Mutating a minibinder against thymocyte nuclear protein 1

The target was thymocyte nuclear protein 1.

Target sequence: MRVVCVCFQEMKFSIDDLAAAPNQTSCWDGVRNYQARNMMRDKMKAGDLGFFYHSSCPEPGIVGIVKVTKESYPDHSSWNKSSGHFDPRSVPESPIWFMVDVQLVRRLSRLISLHELKGYSDELQGLRLIARGSRLSIQPVAPDHWHRILALE

Starting binder sequence: LSEDISNMSADELQRFLKANGYKIYVAEASFKQRLRGFAPYSAWYKGEQYDFKTLKDLKAFVKSL

Every structure and outcome described here was computed, and none came from a binding measurement.

The first mutant changed two residues of the starting binder, which served as the baseline: F31L and W44N. F31, in the third helix, had rested on target A21 and P22, while W44, in the second strand, had lain against target H76, W79 and P92. The pair was predicted to be very harmful, and the binder could no longer be placed reliably on the target. Removing two aromatic rings probably cost too much contact surface, though their separate effects were unknown.

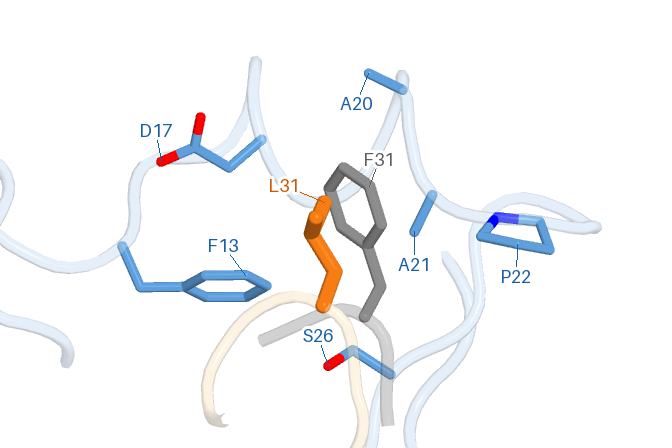
F31L, with the old side chain in gray, the new one in orange, and target residues including A20, A21 and P22 in blue. Only one of the repeated predictions is pictured each time, with dashes for its possible hydrogen bonds; the text counts only contacts that most of the models share.

Q49Y replaced a glutamine in the binder's third strand that had leaned on target N80. This mutation was predicted to be severely harmful. No dependable model of the complex emerged, perhaps because a rigid ring could not reproduce the fit of a slender, flexible amide.

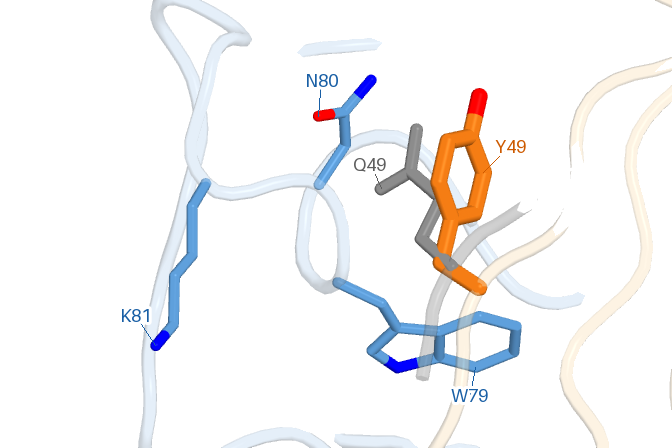
Q49Y beside target W79, N80 and K81.

In the binder's first strand, A27M lengthened an alanine whose methyl group had sat against target H76. The prediction was that it would be highly harmful, with the binding arrangement left uncertain. An alanine at an interface can mark a place where the two proteins approach closely, and methionine may not have had room.

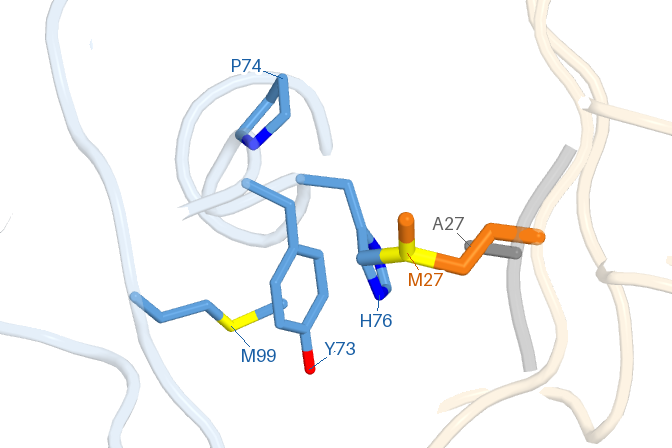
A27M with target Y73, P74, H76 and M99.

Q33E turned an amide in the binder's third helix into an acid. Q33 had touched target C27 and D29 and formed a hydrogen bond with the latter. The mutation was predicted to be harmful. E33 put a negative charge close to that of D29, and binder R36 lost its hydrogen bond to target H85. Since glutamate has nearly the shape of glutamine, charge repulsion and the loss of a hydrogen bond donor were the likely causes.

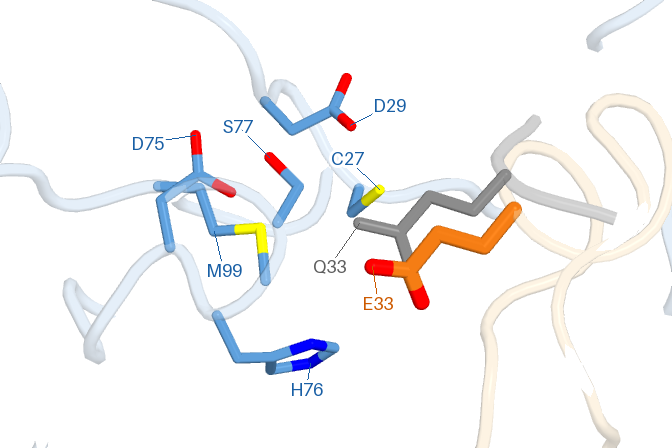
Q33E among target residues including C27, D29 and D75.

A27L put a branched side chain where the binder's alanine had met target H76. Leucine was predicted to be very harmful, and it yielded no trustworthy placement of the binder. Together with the methionine result, this suggested that the site could not accommodate a larger hydrophobic group.

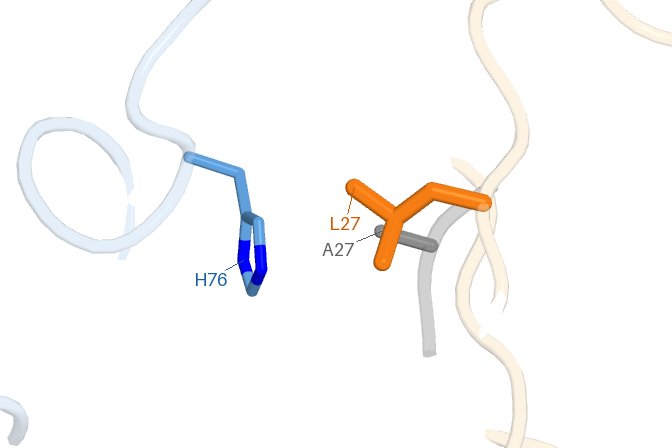
A27L next to target H76.

The next mutant combined F38W and Q49E. F38, in a binder loop, had covered target S77 and S83, and Q49 had contacted target N80. Together the mutations were predicted to be strongly harmful. With no settled structure to inspect, this mutant alone could not show whether the larger ring, the new charge or both were responsible.

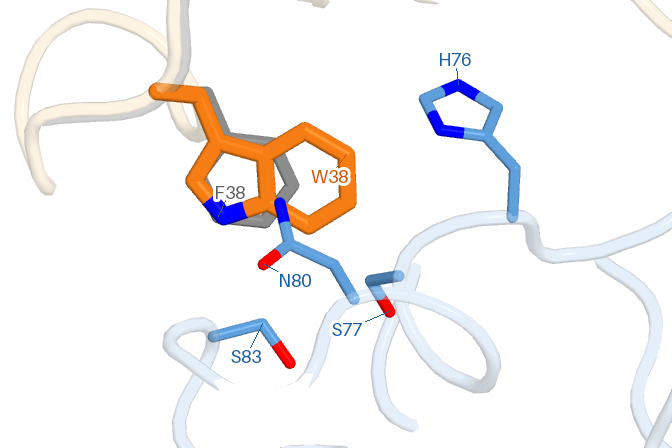
F38W laid onto the earlier design's pose, with target H76, S77, N80 and S83.

Q49E was then made by itself, again replacing the glutamine beside target N80. Even alone it was predicted to be very harmful, and the modelled complex remained unreliable. The acid was therefore enough to account for the previous result, leaving the effect of F38W unknown. As the side chain's shape hardly changed, the neutral amide seemed to matter.

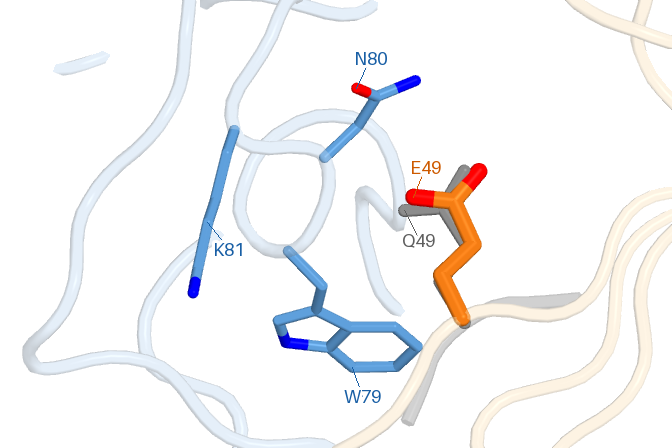
Q49E near target W79, N80 and K81.

A27S added a hydroxyl to the binder's methyl group facing target H76. It was predicted to be harmful, although less so than methionine or leucine. S27 still lay against H76, so the contacts did not explain the decline. One possibility was that serine was small enough to fit but paid a price for shielding a polar group from water.

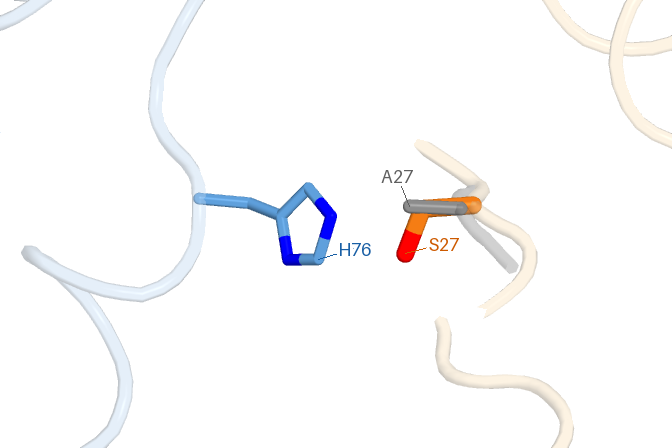
A27S and target H76.

Y25E exchanged a tyrosine in the binder's first strand for glutamate. The ring had nestled against target P74 and W79. Predictions marked the exchange as severely harmful and gave no clear binding mode. Proline and tryptophan offer broad nonpolar faces that suit an aromatic partner, and a carboxylate was probably a poor substitute.

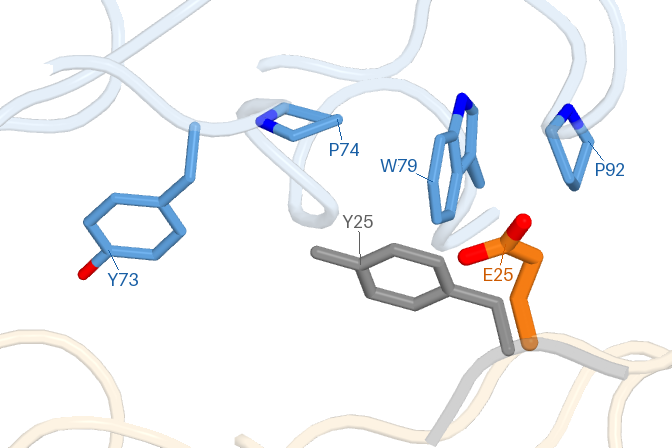
Y25E with target Y73, P74, W79 and P92.

K32S shortened a lysine in the binder's third helix. K32 had touched target F13, made a backbone hydrogen bond to target S26 and formed a salt bridge with target D29. The mutation was predicted to be helpful, and this mutant replaced the starting design as the baseline. S32 gave up the salt bridge, kept the other contacts and added a hydrogen bond to S26. A short side chain has little freedom to lose on binding, so its hydrogen bond may have been worth more than a charge pair at the end of a flexible lysine.

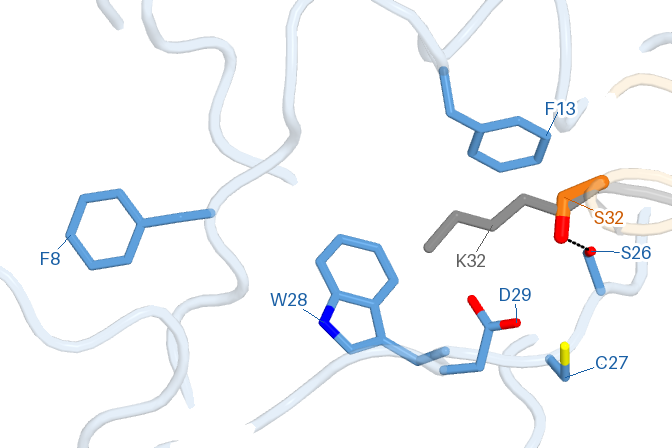
K32S among target residues including F13, S26, C27 and D29.

On the baseline carrying S32, F31D replaced the ring that now lay across target A20, A21 and P22. Aspartate was predicted to be highly harmful here. D31 still reached A21 and P22 but no longer A20, and neighbouring binder S32 lost its backbone hydrogen bond to target S26. A short, charged group likely suited this nonpolar patch badly and unsettled the adjoining part of the helix.

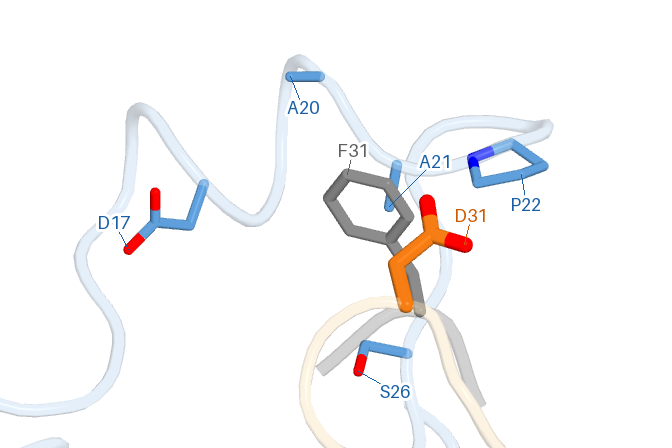
F31D with target D17, A20, A21, P22 and S26.

Y25H and Q33N were introduced together. Binder Y25 had rested on target P74 and W79, while Q33 had contacted target C27 and hydrogen bonded to target D29. The combination was predicted to be very harmful, leaving the binder without a well-defined position. Histidine offers a smaller, more polar ring and asparagine has a shorter reach, so either could have contributed, conservative as both looked.

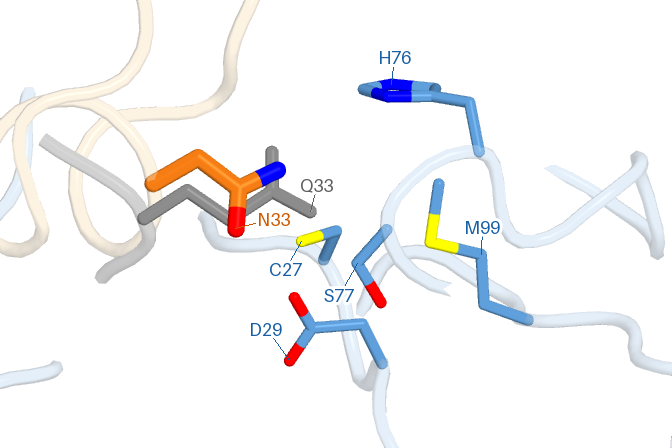
Q33N near target C27, D29, H76, S77 and M99.

Another double mutant paired R36Q with Q49R. R36, in the binder's third helix, had made a salt bridge with target D29 and a hydrogen bond to target H85, and Q49 had adjoined target N80. This pairing was predicted to be strongly harmful and produced no credible complex. With K32 already gone, R36Q removed the remaining positive partner of D29, a plausible cost. However, position 49 had been sensitive on its own, so the loss could not be assigned to either mutation.

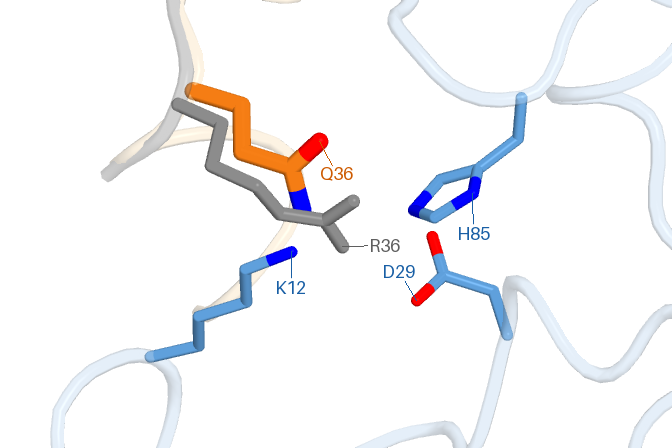
R36Q with target K12, D29 and H85.

Y25K came with S30A, altering the tyrosine that met target P74 and W79 and a binder loop serine that met target C27. The predicted effect was very harmful, and the binding geometry was unresolved. Losing the aromatic ring would fit the earlier Y25E result, although a contribution from S30A could not be excluded.

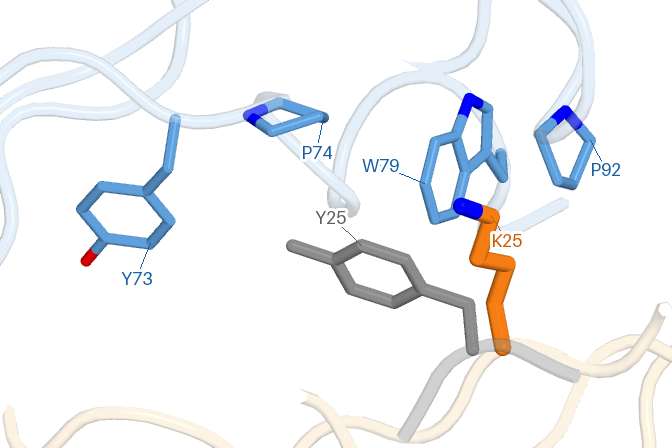
Y25K beside target Y73, P74, W79 and P92.

S30G and F31Y changed adjacent residues where the binder's loop entered its third helix. S30 had lain against target C27, and F31 against target A20, A21 and P22. The two were predicted to be helpful together and joined K32S in the baseline. G30 only grazed target S26 and C27, but Y31 kept the phenylalanine's contacts and extended to target F13 and S26. Binder S32 also gained a hydrogen bond to the backbone of C27, and binder F38 reached target H76. Glycine may have let the helix settle closer while tyrosine covered more surface, but neither mutation was tested alone.

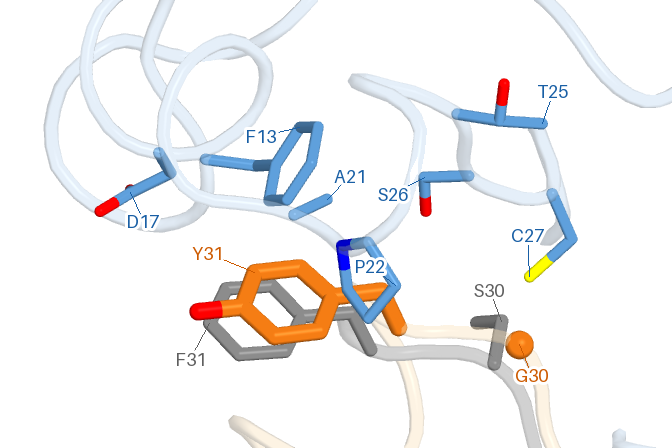
F31Y and S30G with target residues including F13, A21, P22, S26 and C27.

E28L and Q49N were applied to this new baseline. E28, in the binder's first strand, had only brushed target H76, whereas Q49 had sat against target N80. They were predicted to be severely harmful. L28 remained at the margin of H76, and the shorter N49 scarcely reached N80. Binder S32 gained a hydrogen bond to target D29, and binder Q33 gained one to target D75 along with a contact to target M99. Meanwhile, binder Y31 left target A20, and S32 lost a hydrogen bond to target S26. The binder seemed to have shifted, with the new contacts failing to make up for the old.

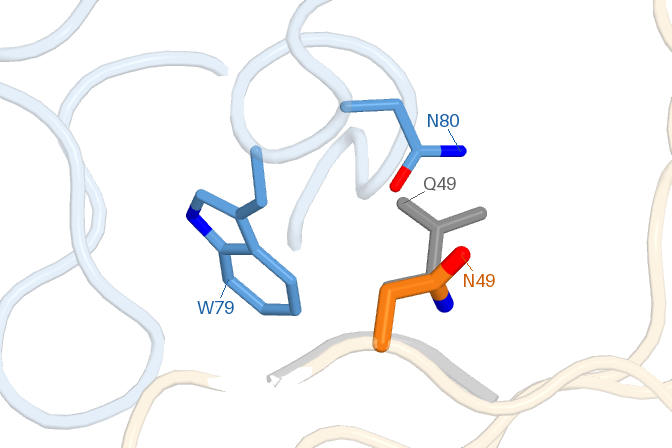
Q49N next to target W79 and N80.

Y25D and A27L both fell in the binder's first strand, where tyrosine had contacted target P74 and W79 and alanine had contacted target H76. The mutations were predicted to be highly harmful, and no convincing arrangement was found. This agreed with the single mutants, in which an acid at 25 and leucine at 27 had each been enough to disrupt the modelled interface.

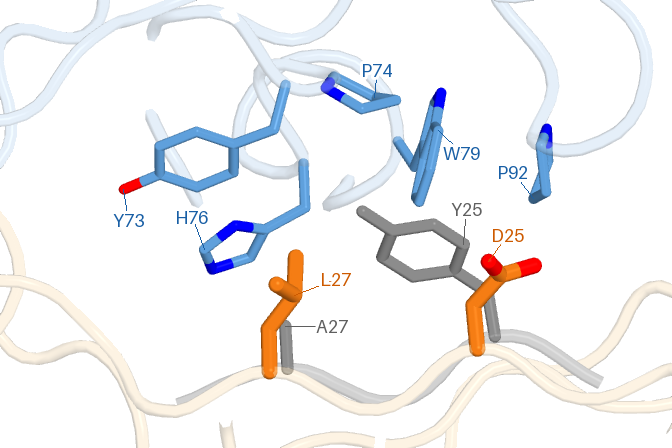
Y25D and A27L with target Y73, P74, H76, W79 and P92.

S32P replaced the binder serine that touched target F13 and hydrogen bonded to target S26 and the backbone of target C27. Proline was predicted to be very harmful. P32 lay against F13 and C27 but made none of those hydrogen bonds. Binder Y31 also lost F13 and S26, and binder L35 lost F13. Proline has neither a backbone NH nor a hydroxyl, which probably explained the missing bonds and the loosening around them.

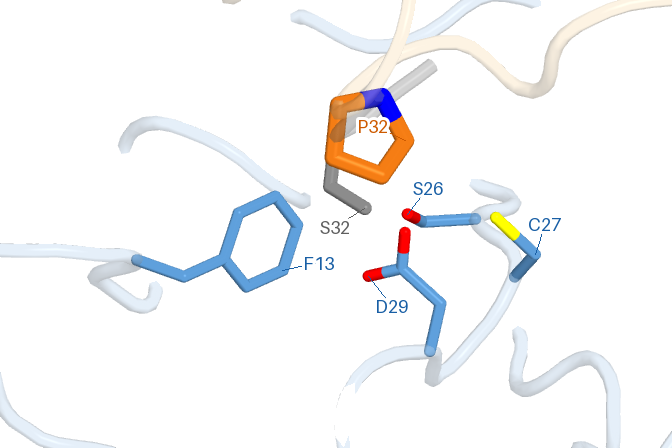
S32P near target F13, S26, C27 and D29.

E28Y was combined with Q49T, changing the glutamate that skimmed target H76 and the glutamine that leaned on target N80. In the predictions this was strongly harmful. Y28 formed a hydrogen bond to target K70, but T49 had no consistent partner. Binder Y25 moved from target P74 and W79 to target P92 and E93, binder Y31 lost target A20, and binder Q33 picked up target M99. The new bond apparently did not offset the displaced aromatic contacts, though which mutation drove the shift was unclear.

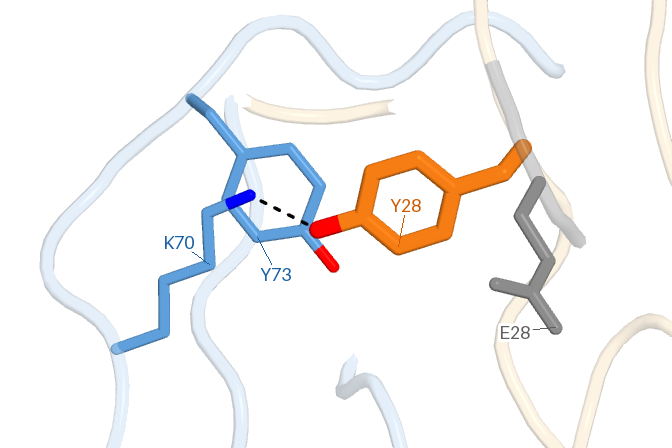
E28Y with target K70 and Y73.

The best design overall carried S30G, F31Y and K32S. Together these were predicted to be very helpful relative to the start, and the interface was modelled with confidence.

Final binder sequence: LSEDISNMSADELQRFLKANGYKIYVAEAGYSQRLRGFAPYSAWYKGEQYDFKTLKDLKAFVKSL

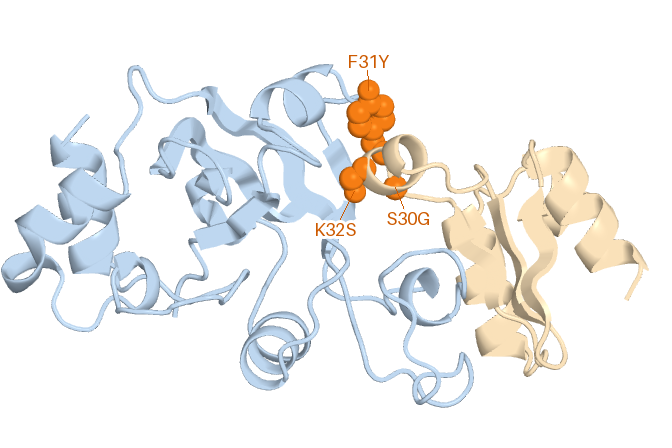
The whole final complex, with the target in pale blue, the binder in pale orange and the side chains that differ from the start as orange spheres.

The predictions favored a binder that held this target with both its third helix and its strands. In the helix, they favored an aromatic ring at 31 over target A20, A21 and P22, best seen as tyrosine preceded by glycine. At 32 they preferred serine, which hydrogen bonded to target S26 and C27, over lysine. Target D29 was best met by a neutral glutamine at 33, with binder R36 supplying a salt bridge.

On the strands, the favored residues were tyrosine at 25 against target P74 and W79, a small nonpolar alanine at 27 against target H76, and glutamine at 49 against target N80. The best design also kept W44 on target H76, W79 and P92, F38 on target H76, S77 and S83, L35 on target F13 and D17, and D11 paired with target K70. None of those four, nor R36, was mutated alone, so their individual importance remained open.

The predictions argued against acids at binder positions 25, 31, 33 and 49, added bulk or polarity at 27, proline at 32 and tyrosine at 49. They favored new contacts that left the existing aromatic contacts in place, and disfavored mutants that gained contacts at their expense.